Researcher: The target is an acyl-CoA thioesterase-like N-terminal HotDog domain-containing protein from Pseudomonadota: MNTTSLALFIEQSPYALNYGTEILSAEEYVECVTQWREIFTGNPLLRAWHGGIVSGVLELTGTLAAIRAANNQNCGLISINTSYLRPTSGDKAMFSRANIVRSGKQIQTINAVAWQNSLEEPTAIASLTFVNAR

The starting nanobody, numbered sequentially rather than by antibody convention, is: QVQLVESGGGLVQAGGSLRLSCAASGFTFRIENMAWYRQAPGKEREWVAAINVDDGSTRYADSVKGRFTISRDNAKNTVYLQMNSLKPEDTAVYYCNVITADDKGTRSSYWGQGTQVTVSA

The predicted pose of the binder on its target:
């Protein structure tokens, strides 16, 4: 499934449209950018992204990777485990990447990472498990 | 040394057209994505349209679909926004955004200074 087909999934998903996430690449990995919005504020004193928004973007990025790998839009998330490594700073874009760890007939395991300055300094990581519907 | 210069804004009557340009210069890393955003008075900046430089795919916000067209001049690192059937609610400062990438996964986001579009009833 190519970048155009993944973009159509975003266009048909009110949840995905709400983030304003853009797909940058879907070659080896699915990679995205999400621009800062004031409504994403989690800690107003630090001006940092709300952790729920960060995890939601990692879920979206992981969903795109699952759909691409399975060539099947009927993938359901059954678990996401997000670790917040450092604050995701406000007023800056957030980049995300997802890659397949394992892809079985019914179950896919995906890793996702969020960063702002360098991929070597992630702000959050997630492990996701998807089930392919029949 | 990096510069993004928007132009083409102005005052236009409802139903009219404008063409915005964003000329990108001074970039040493590969441009990966070019996009238009807008900010109306008292509102947050919102995404309008984007073009992926690698595959040429385009995407639009629902509010502008069918009326706006994003395009790129491959030779000049210039992105355009053709805006047709303009409405008063399209009144905003329009900003160009560029995402660059290097071969090590480092990405940067750049913004222009904006160009005013005003649509009178």
């Amino acid at each position: 499934m190519n970048t155009t087909s993944l973009a159509l999934f975003i266009e048909q998903s009110p949840y995905a449209l709400n983030y304003g996430t853009e797909i940058l690449s879907a070659e080896e990995y699915v990679e995205c950018v999400t621009q800062w919005r004031e409504i994403f504020t989690g800690n107003p004193l630090l001006r940092a992204w709300h952790g729920g928004i960060v995890s939601g973007v990692l879920e979206l990025t992981g969903t795109l990777a699952a759909i691409r790998a399975a060539n099947n839009q009927n993938c359901g998330l059954i678990s996401i485990n997000t670790s917040y490594l450092r604050p995701t700073s406000g007023d800056k874009a957030m980049f995300s990447r997802a890659n397949i760890v394992r892809s079985g007939k019914q179950i896919q395991t995906i890793n996702a990472v969020a960063w702002q300055n360098s991929l070597e300094e992630p702000t959050a990581i997630a492990s996701l498990t998807f089930v392919n519907a029949r | 040394q990096v510069q993004l210069v928007e132009s083409g804004g102005g005052l236009v009557q409802a139903g009219g057209s404008l063409r915005l340009s964003c000329a990108a210069s001074g970039f040493t890393f590969r441009i990966e994505n070019m996009a238009w955003y807008r900010q109306a008075p008292g509102k947050e900046r919102e995404w309008v349209a984007a073009i992926n430089v690698d595959d040429g795919s385009t995407r639009y916000a629902d509010s502008v679909k069918g009326r706006f067209t994003i395009s790129r001049d491959n030779a000049k690192n210039t992105v355009y926004l053709q805006m047709n059937s303009l409405k008063p609610e399209d009144t905003a400062v329009y900003y160009c955004n560029v995402i660059t990438a290097d071969d090590k996964g480092t990405r940067s986001s750049y913004w222009g200074q904006g160009t005013q579009v005003t649509v009178s009833a």

How does it sit?

Modeller: Every structure and binding effect here is predicted, not measured. The binder's Ile99 rests on target Leu24, Val33 and Phe95. Binder Asn33 and Tyr37 hydrogen-bond to target Glu22, and binder Arg107 forms a salt bridge with target Glu31.

Researcher: The first step makes the binder mutations Asp55→Gly and Arg107→Lys. Asp55 grazes target Thr3; Arg107 contacts target Leu24, Glu31 and Phe95. Keep, cut, or indifferent?

Modeller: Cut; predicted binding worsens greatly, with no reliable pose. Lysine keeps the charge but may pack less well than arginine's flat tip, though either mutation could be responsible.

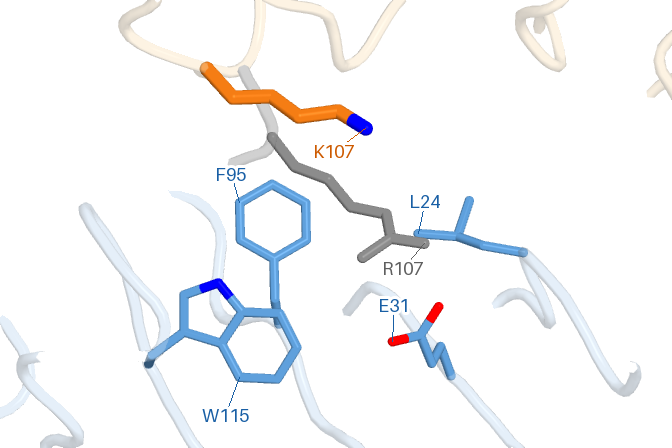
Arg107→Lys overlaid on the starting pose, old side chain gray and new orange, with target Leu24, Glu31 and Phe95 blue. Here and below, any dashes link polar atoms that lie close in one sampled model; some don't hold up in repeat predictions, and the text doesn't count them.

Researcher: Asn33 contacts target Glu22 and Leu24; Ser108 brushes target Phe95. Do Asn33→Gly and Ser108→Asn make a stronger partner than the baseline, our best design so far?

Modeller: No, a far weaker one in prediction, and its placement is uncertain. Glycine leaves no side chain for Glu22 or Leu24, which may contribute.

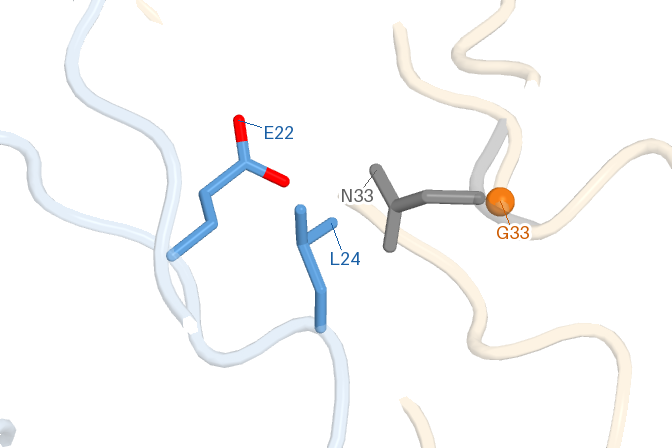
Asn33→Gly overlaid beside target Glu22 and Leu24.

Researcher: Phe29 has no stable target contact, and Ser108 only that brush with Phe95. How would you categorise Phe29→Gly with Ser108→Asp?

Modeller: Affinity-enhancing, as modelled, so both enter the baseline. Asp108 still only grazes Phe95, and the contacts don't explain the gain.

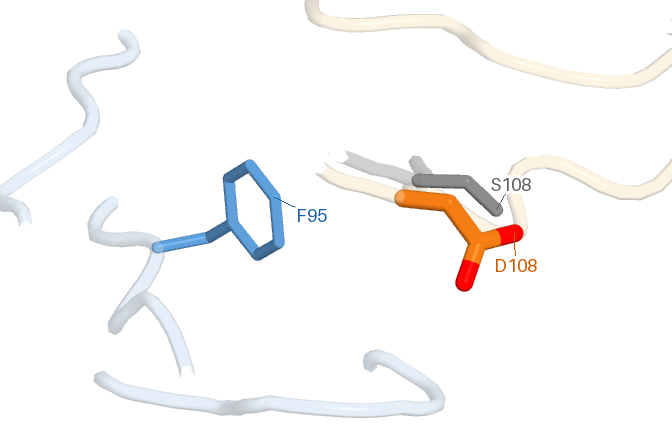
Ser108→Asp beside target Phe95.

Researcher: Asp55 now hydrogen-bonds to target Thr3; Arg59 meets target Ala7 and pairs with Glu22. Is the Asp55→Tyr, Arg59→Tyr variant a stronger binder?

Modeller: No, it is predicted to be much weaker, without a dependable pose. Tyrosine cannot replace the salt bridge, one plausible cause.

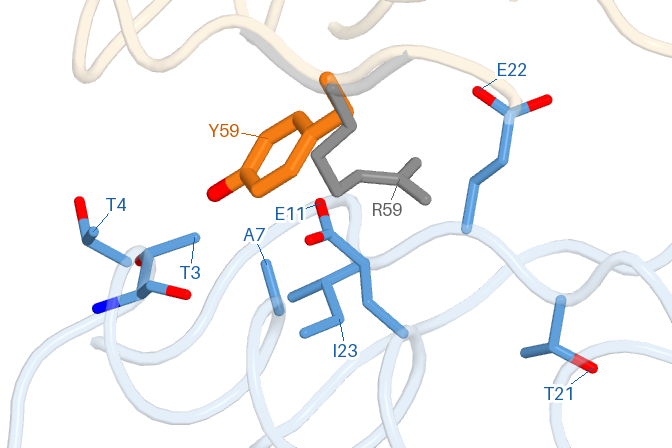
Arg59→Tyr overlaid near target Ala7, Glu11 and Glu22.

Researcher: Arg59 and Arg107 pair with target Glu22 and Glu31 respectively. Do Arg59→Lys and Arg107→Thr push affinity up or down?

Modeller: Sharply down, by prediction, with no clear binding mode. Threonine lacks the charge for Glu31 and probably the reach for target Phe95; the lysine may also cost something.

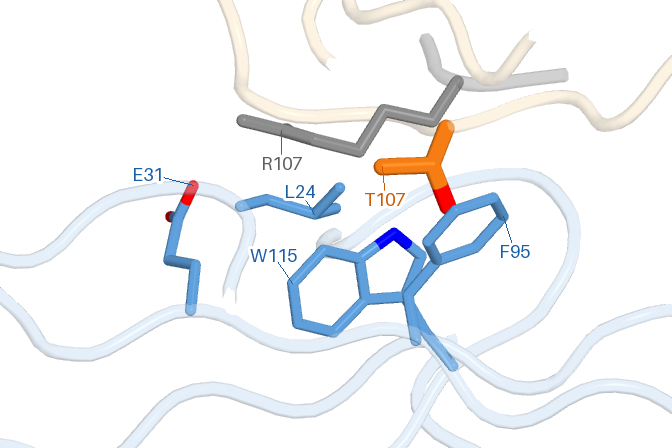
Arg107→Thr overlaid near target Glu31, Phe95 and Trp115.

Researcher: Asn33 touches target Glu22 and Leu24; Ser57 skims target Thr3 and Thr4. With Asn33→Tyr and Ser57→Gly, is binding tightened or loosened?

Modeller: Greatly tightened in the model, and both carry forward. Tyr33 keeps the Glu22 hydrogen bond and lies against both Glu22 and Leu24, while Gly57 skims Thr4. Binder Arg59 gains a salt bridge to target Glu11. The ring's extra packing may help, but its effect isn't isolated.

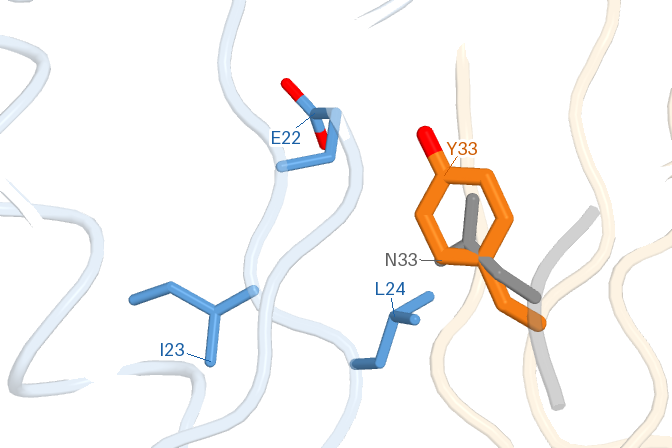
Asn33→Tyr beside target Glu22, Ile23 and Leu24.

Researcher: Gly57 skims target Thr4, and Ser109 skims target Gln35, Ala93 and Phe95. Your call on Gly57→His with Ser109→Tyr?

Modeller: Cut; computed binding is far worse, and no convincing pose emerges. Two bulky rings may crowd places that small residues only just fit.

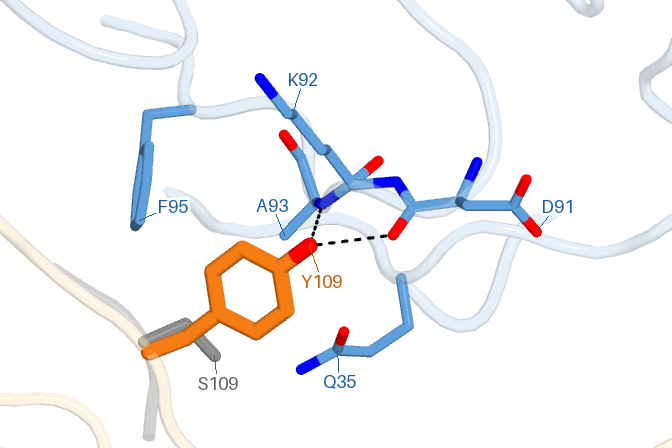
Ser109→Tyr near target Gln35, Ala93 and Phe95.

Researcher: Tyr33 covers target Glu22 and Leu24; Thr100 makes no lasting contact. Would Tyr33→Thr with Thr100→Ala give the target a stronger partner?

Modeller: No, a much weaker one is expected, with its position unresolved. Threonine may be too short to cover both residues.

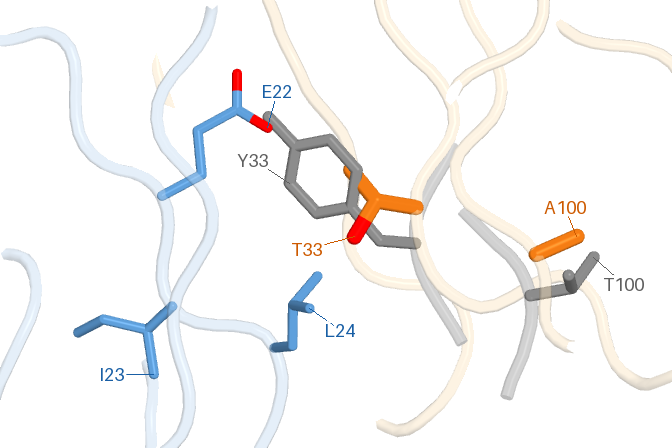
Tyr33→Thr and Thr100→Ala with target Glu22, Ile23 and Leu24.

Researcher: Categorise Tyr33→Val with Ser109→Arg, replacing that same tyrosine and the serine beside target Gln35 and Phe95.

Modeller: Strongly affinity-reducing in prediction, with no trustworthy pose. Valine is hydrophobic but as short as threonine, and arginine may be too large at 109.

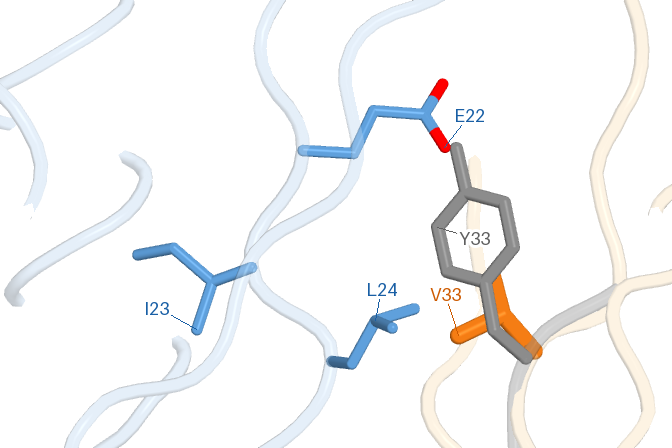
Tyr33→Val beside target Glu22 and Leu24.

Researcher: Tyr33 hydrogen-bonds to target Glu22, and Asp54 to target Thr3. Is the Tyr33→Ala, Asp54→Ala variant stronger than the baseline?

Modeller: No, far weaker as computed. Ala33 hardly reaches target Leu24, and Ala54 has no steady partner. Lost packing and hydrogen bonds probably outweigh the bonds gained elsewhere.

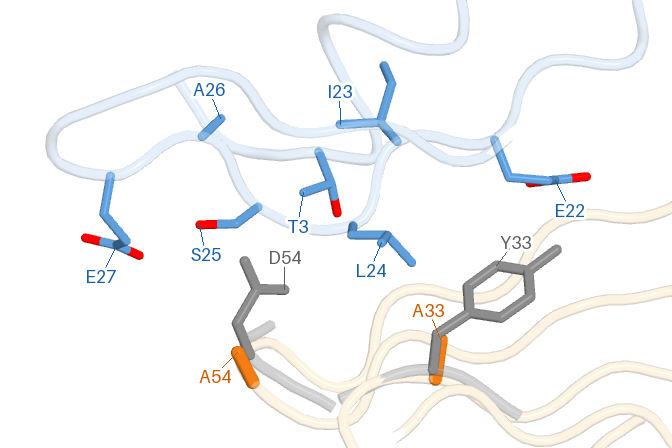
Tyr33→Ala and Asp54→Ala with target Thr3, Glu22, Leu24 and Glu27.

Researcher: Tyr33 lies on target Glu22, while Arg59 bridges target Glu11 and Glu22. Which way do Tyr33→Arg and Arg59→His push affinity?

Modeller: Steeply down, the prediction says, leaving no settled pose. Mostly neutral histidine is unlikely to keep those salt bridges, and arginine at 33 apparently doesn't compensate.

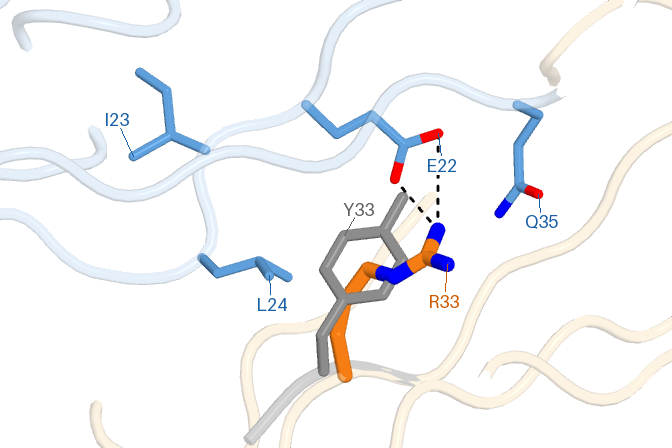
Tyr33→Arg near target Glu22, Leu24 and Gln35.

Researcher: Tyr33→Asp and Gly57→Ser change the residues facing target Glu22 and Thr4 respectively. Tightened or loosened?

Modeller: Greatly loosened in the model, which cannot place the binder confidently. Aspartate probably repels Glu22 and offers target Leu24 little hydrophobic surface.

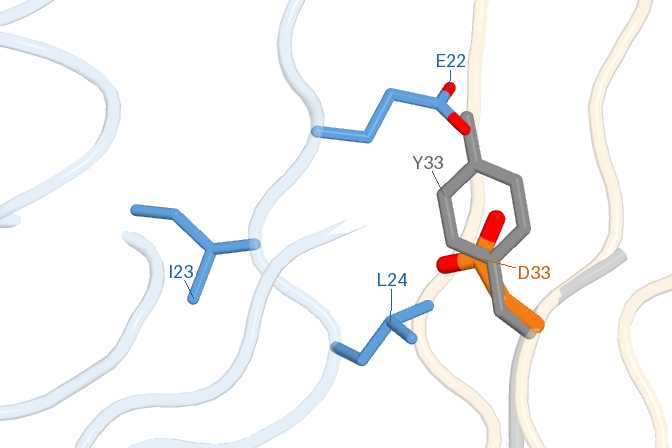
Tyr33→Asp beside target Glu22 and Leu24.

Researcher: Arg59 holds target Glu11 and Glu22; Ser109 lightly touches target Phe95. Keep or cut Arg59→Lys with Ser109→Val?

Modeller: Cut; predicted binding worsens. Val109 settles against Phe95, but Lys59 bridges only Glu22, and binder Tyr33 loses its hydrogen bond. Arginine's broader tip seems better at spanning two glutamates.

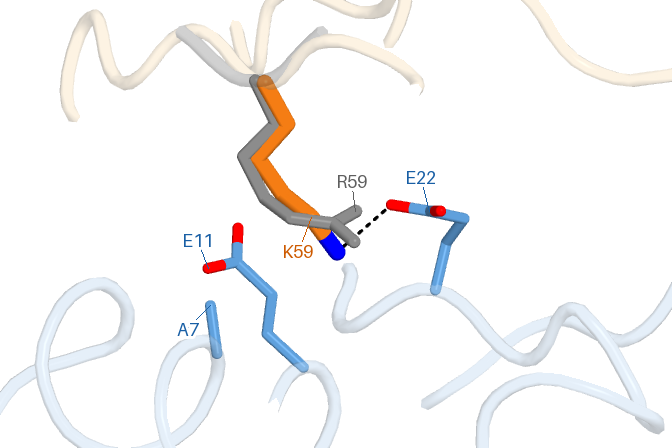
Arg59→Lys with target Ala7, Glu11 and Glu22.

Researcher: Glu32 rests on target Leu24, near the like-charged target Glu31; Tyr33 bonds to target Glu22. Do Glu32→Arg and Tyr33→Leu make a stronger partner?

Modeller: Yes, a stronger one by prediction, and both join the baseline. Arg32 hydrogen-bonds to the Leu24 backbone. Leu33 still covers Glu22 and Leu24 without a hydrogen bond, while binder Trp47 gains one to Glu22. Binder Gly105 gains backbone bonds to target Trp115 and Leu119. Relieving repulsion while preserving packing may explain it, though neither mutation is isolated.

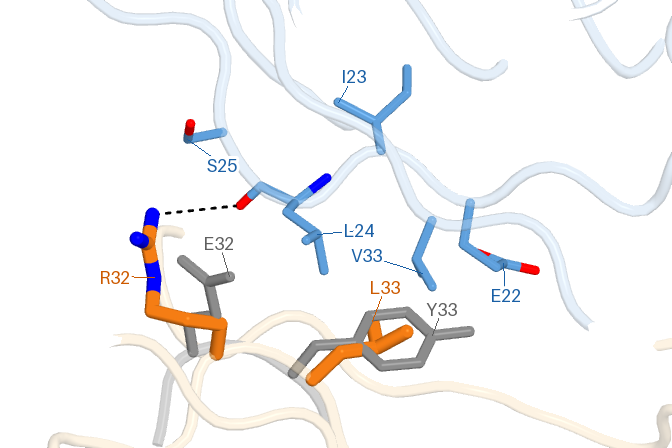
Tyr33→Leu and Glu32→Arg with target Glu22, Leu24 and Val33.

Researcher: Ile99 sits on target Leu24, Val33 and Phe95; Asp108 now hydrogen-bonds to target Asn117. How do you categorise Ile99→Gln with Asp108→Ala?

Modeller: Heavily affinity-reducing, as modelled, with no reliable arrangement. Polar glutamine probably suits that hydrophobic patch poorly, and alanine cannot make the side-chain bond.

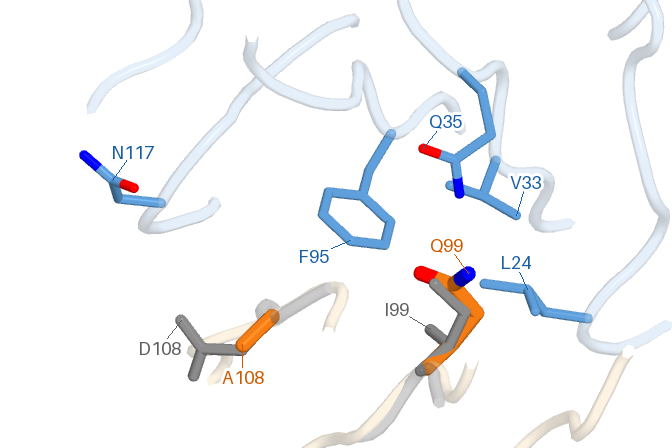
Ile99→Gln and Asp108→Ala with target Leu24, Val33, Phe95 and Asn117.

Researcher: Asn52 bonds to the target backbone at Ile23 and Leu24; Arg107 engages target Glu31, Phe95, Trp115 and Asn117. Is the Asn52→Asp, Arg107→Trp variant stronger?

Modeller: No, it is expected to be far weaker, and its pose is uncertain. Aspartate cannot donate hydrogen bonds and tryptophan cannot form the salt bridge; either could matter.

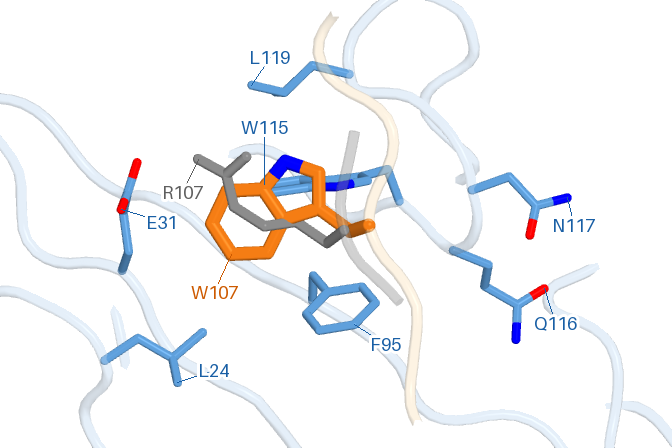
Arg107→Trp near target Glu31, Phe95, Trp115 and Asn117.

Researcher: Take Asn52→Asp, at that same backbone contact, with Asp54→Thr, removing a negative charge near target Glu27. Up or down?

Modeller: Far down in predicted affinity. Asp52 merely grazes target Thr3 and Ile23, and Thr54 holds no contact. Losing the backbone bonds likely outweighs any relief of repulsion.

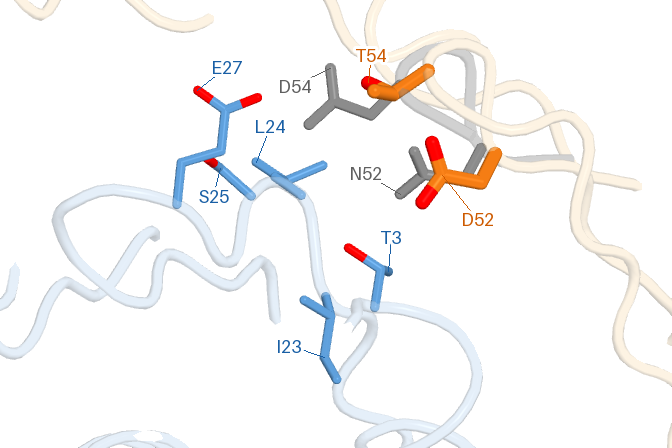
Asn52→Asp and Asp54→Thr with target Thr3, Ile23, Leu24 and Glu27.

Researcher: Arg59 bridges target Glu11 and Glu22; Gly105's backbone bonds to target Trp115 and Leu119. Do Arg59→Val and Gly105→Leu tighten or loosen binding?

Modeller: They loosen it greatly in the model. Val59 meets target Thr4, and Leu105 lands on target Glu22 and Gln35. Such different partners suggest that the binder shifts on losing both anchors.

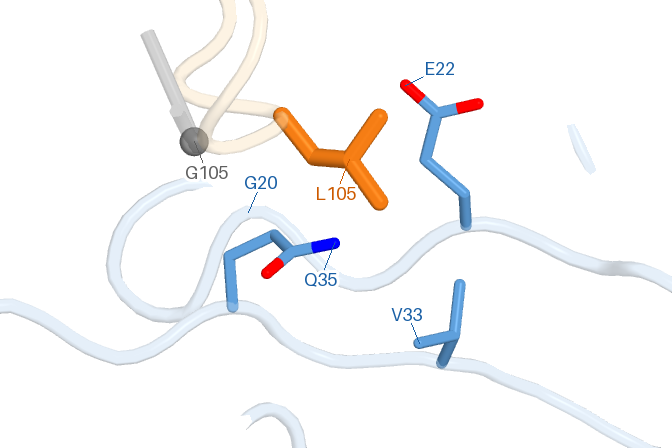
Gly105→Leu near target Glu22, Val33 and Gln35, with the old binder overlaid on the new pose.

Researcher: Which design is best overall?

Modeller: The one carrying Phe29→Gly, Glu32→Arg, Asn33→Leu, Ser57→Gly and Ser108→Asp. It has a confidently modelled interface and is predicted to bind far better than the start: QVQLVESGGGLVQAGGSLRLSCAASGFTGRIRLMAWYRQAPGKEREWVAAINVDDGGTRYADSVKGRFTISRDNAKNTVYLQMNSLKPEDTAVYYCNVITADDKGTRDSYWGQGTQVTVSA

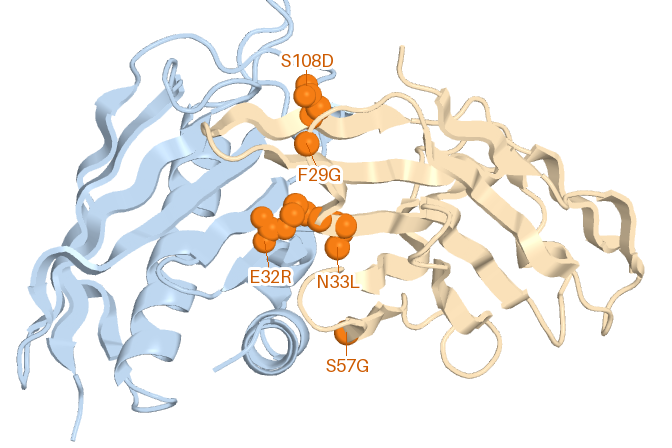
The final complex, target pale blue and binder pale orange, with side chains that differ from the start as orange spheres.

Researcher: What does this target want from a binder?

Modeller: The mutations come in pairs, so each preference is an inference. The predictions favor hydrophobic cover over target Leu24, Val33 and Phe95 from binder Ile99. At binder position 33 they favor an uncharged side chain with enough reach for target Glu22 and Leu24, such as leucine or tyrosine.

Around that patch, they favor binder arginines: at 59 for target Glu11 and Glu22, at 107 for target Glu31 and the nearby aromatic rings, and perhaps at 32. Binder Asn52 supplies an amide for the target backbone, and Gly105 lets its loop bond to target Trp115 and Leu119.

On the binder, they disfavor very small, beta-branched or charged residues at 33, aspartate at 52, glutamine at 99, replacing Arg59 or Arg107 even with lysine, and probably added bulk at 57, 105 and 109.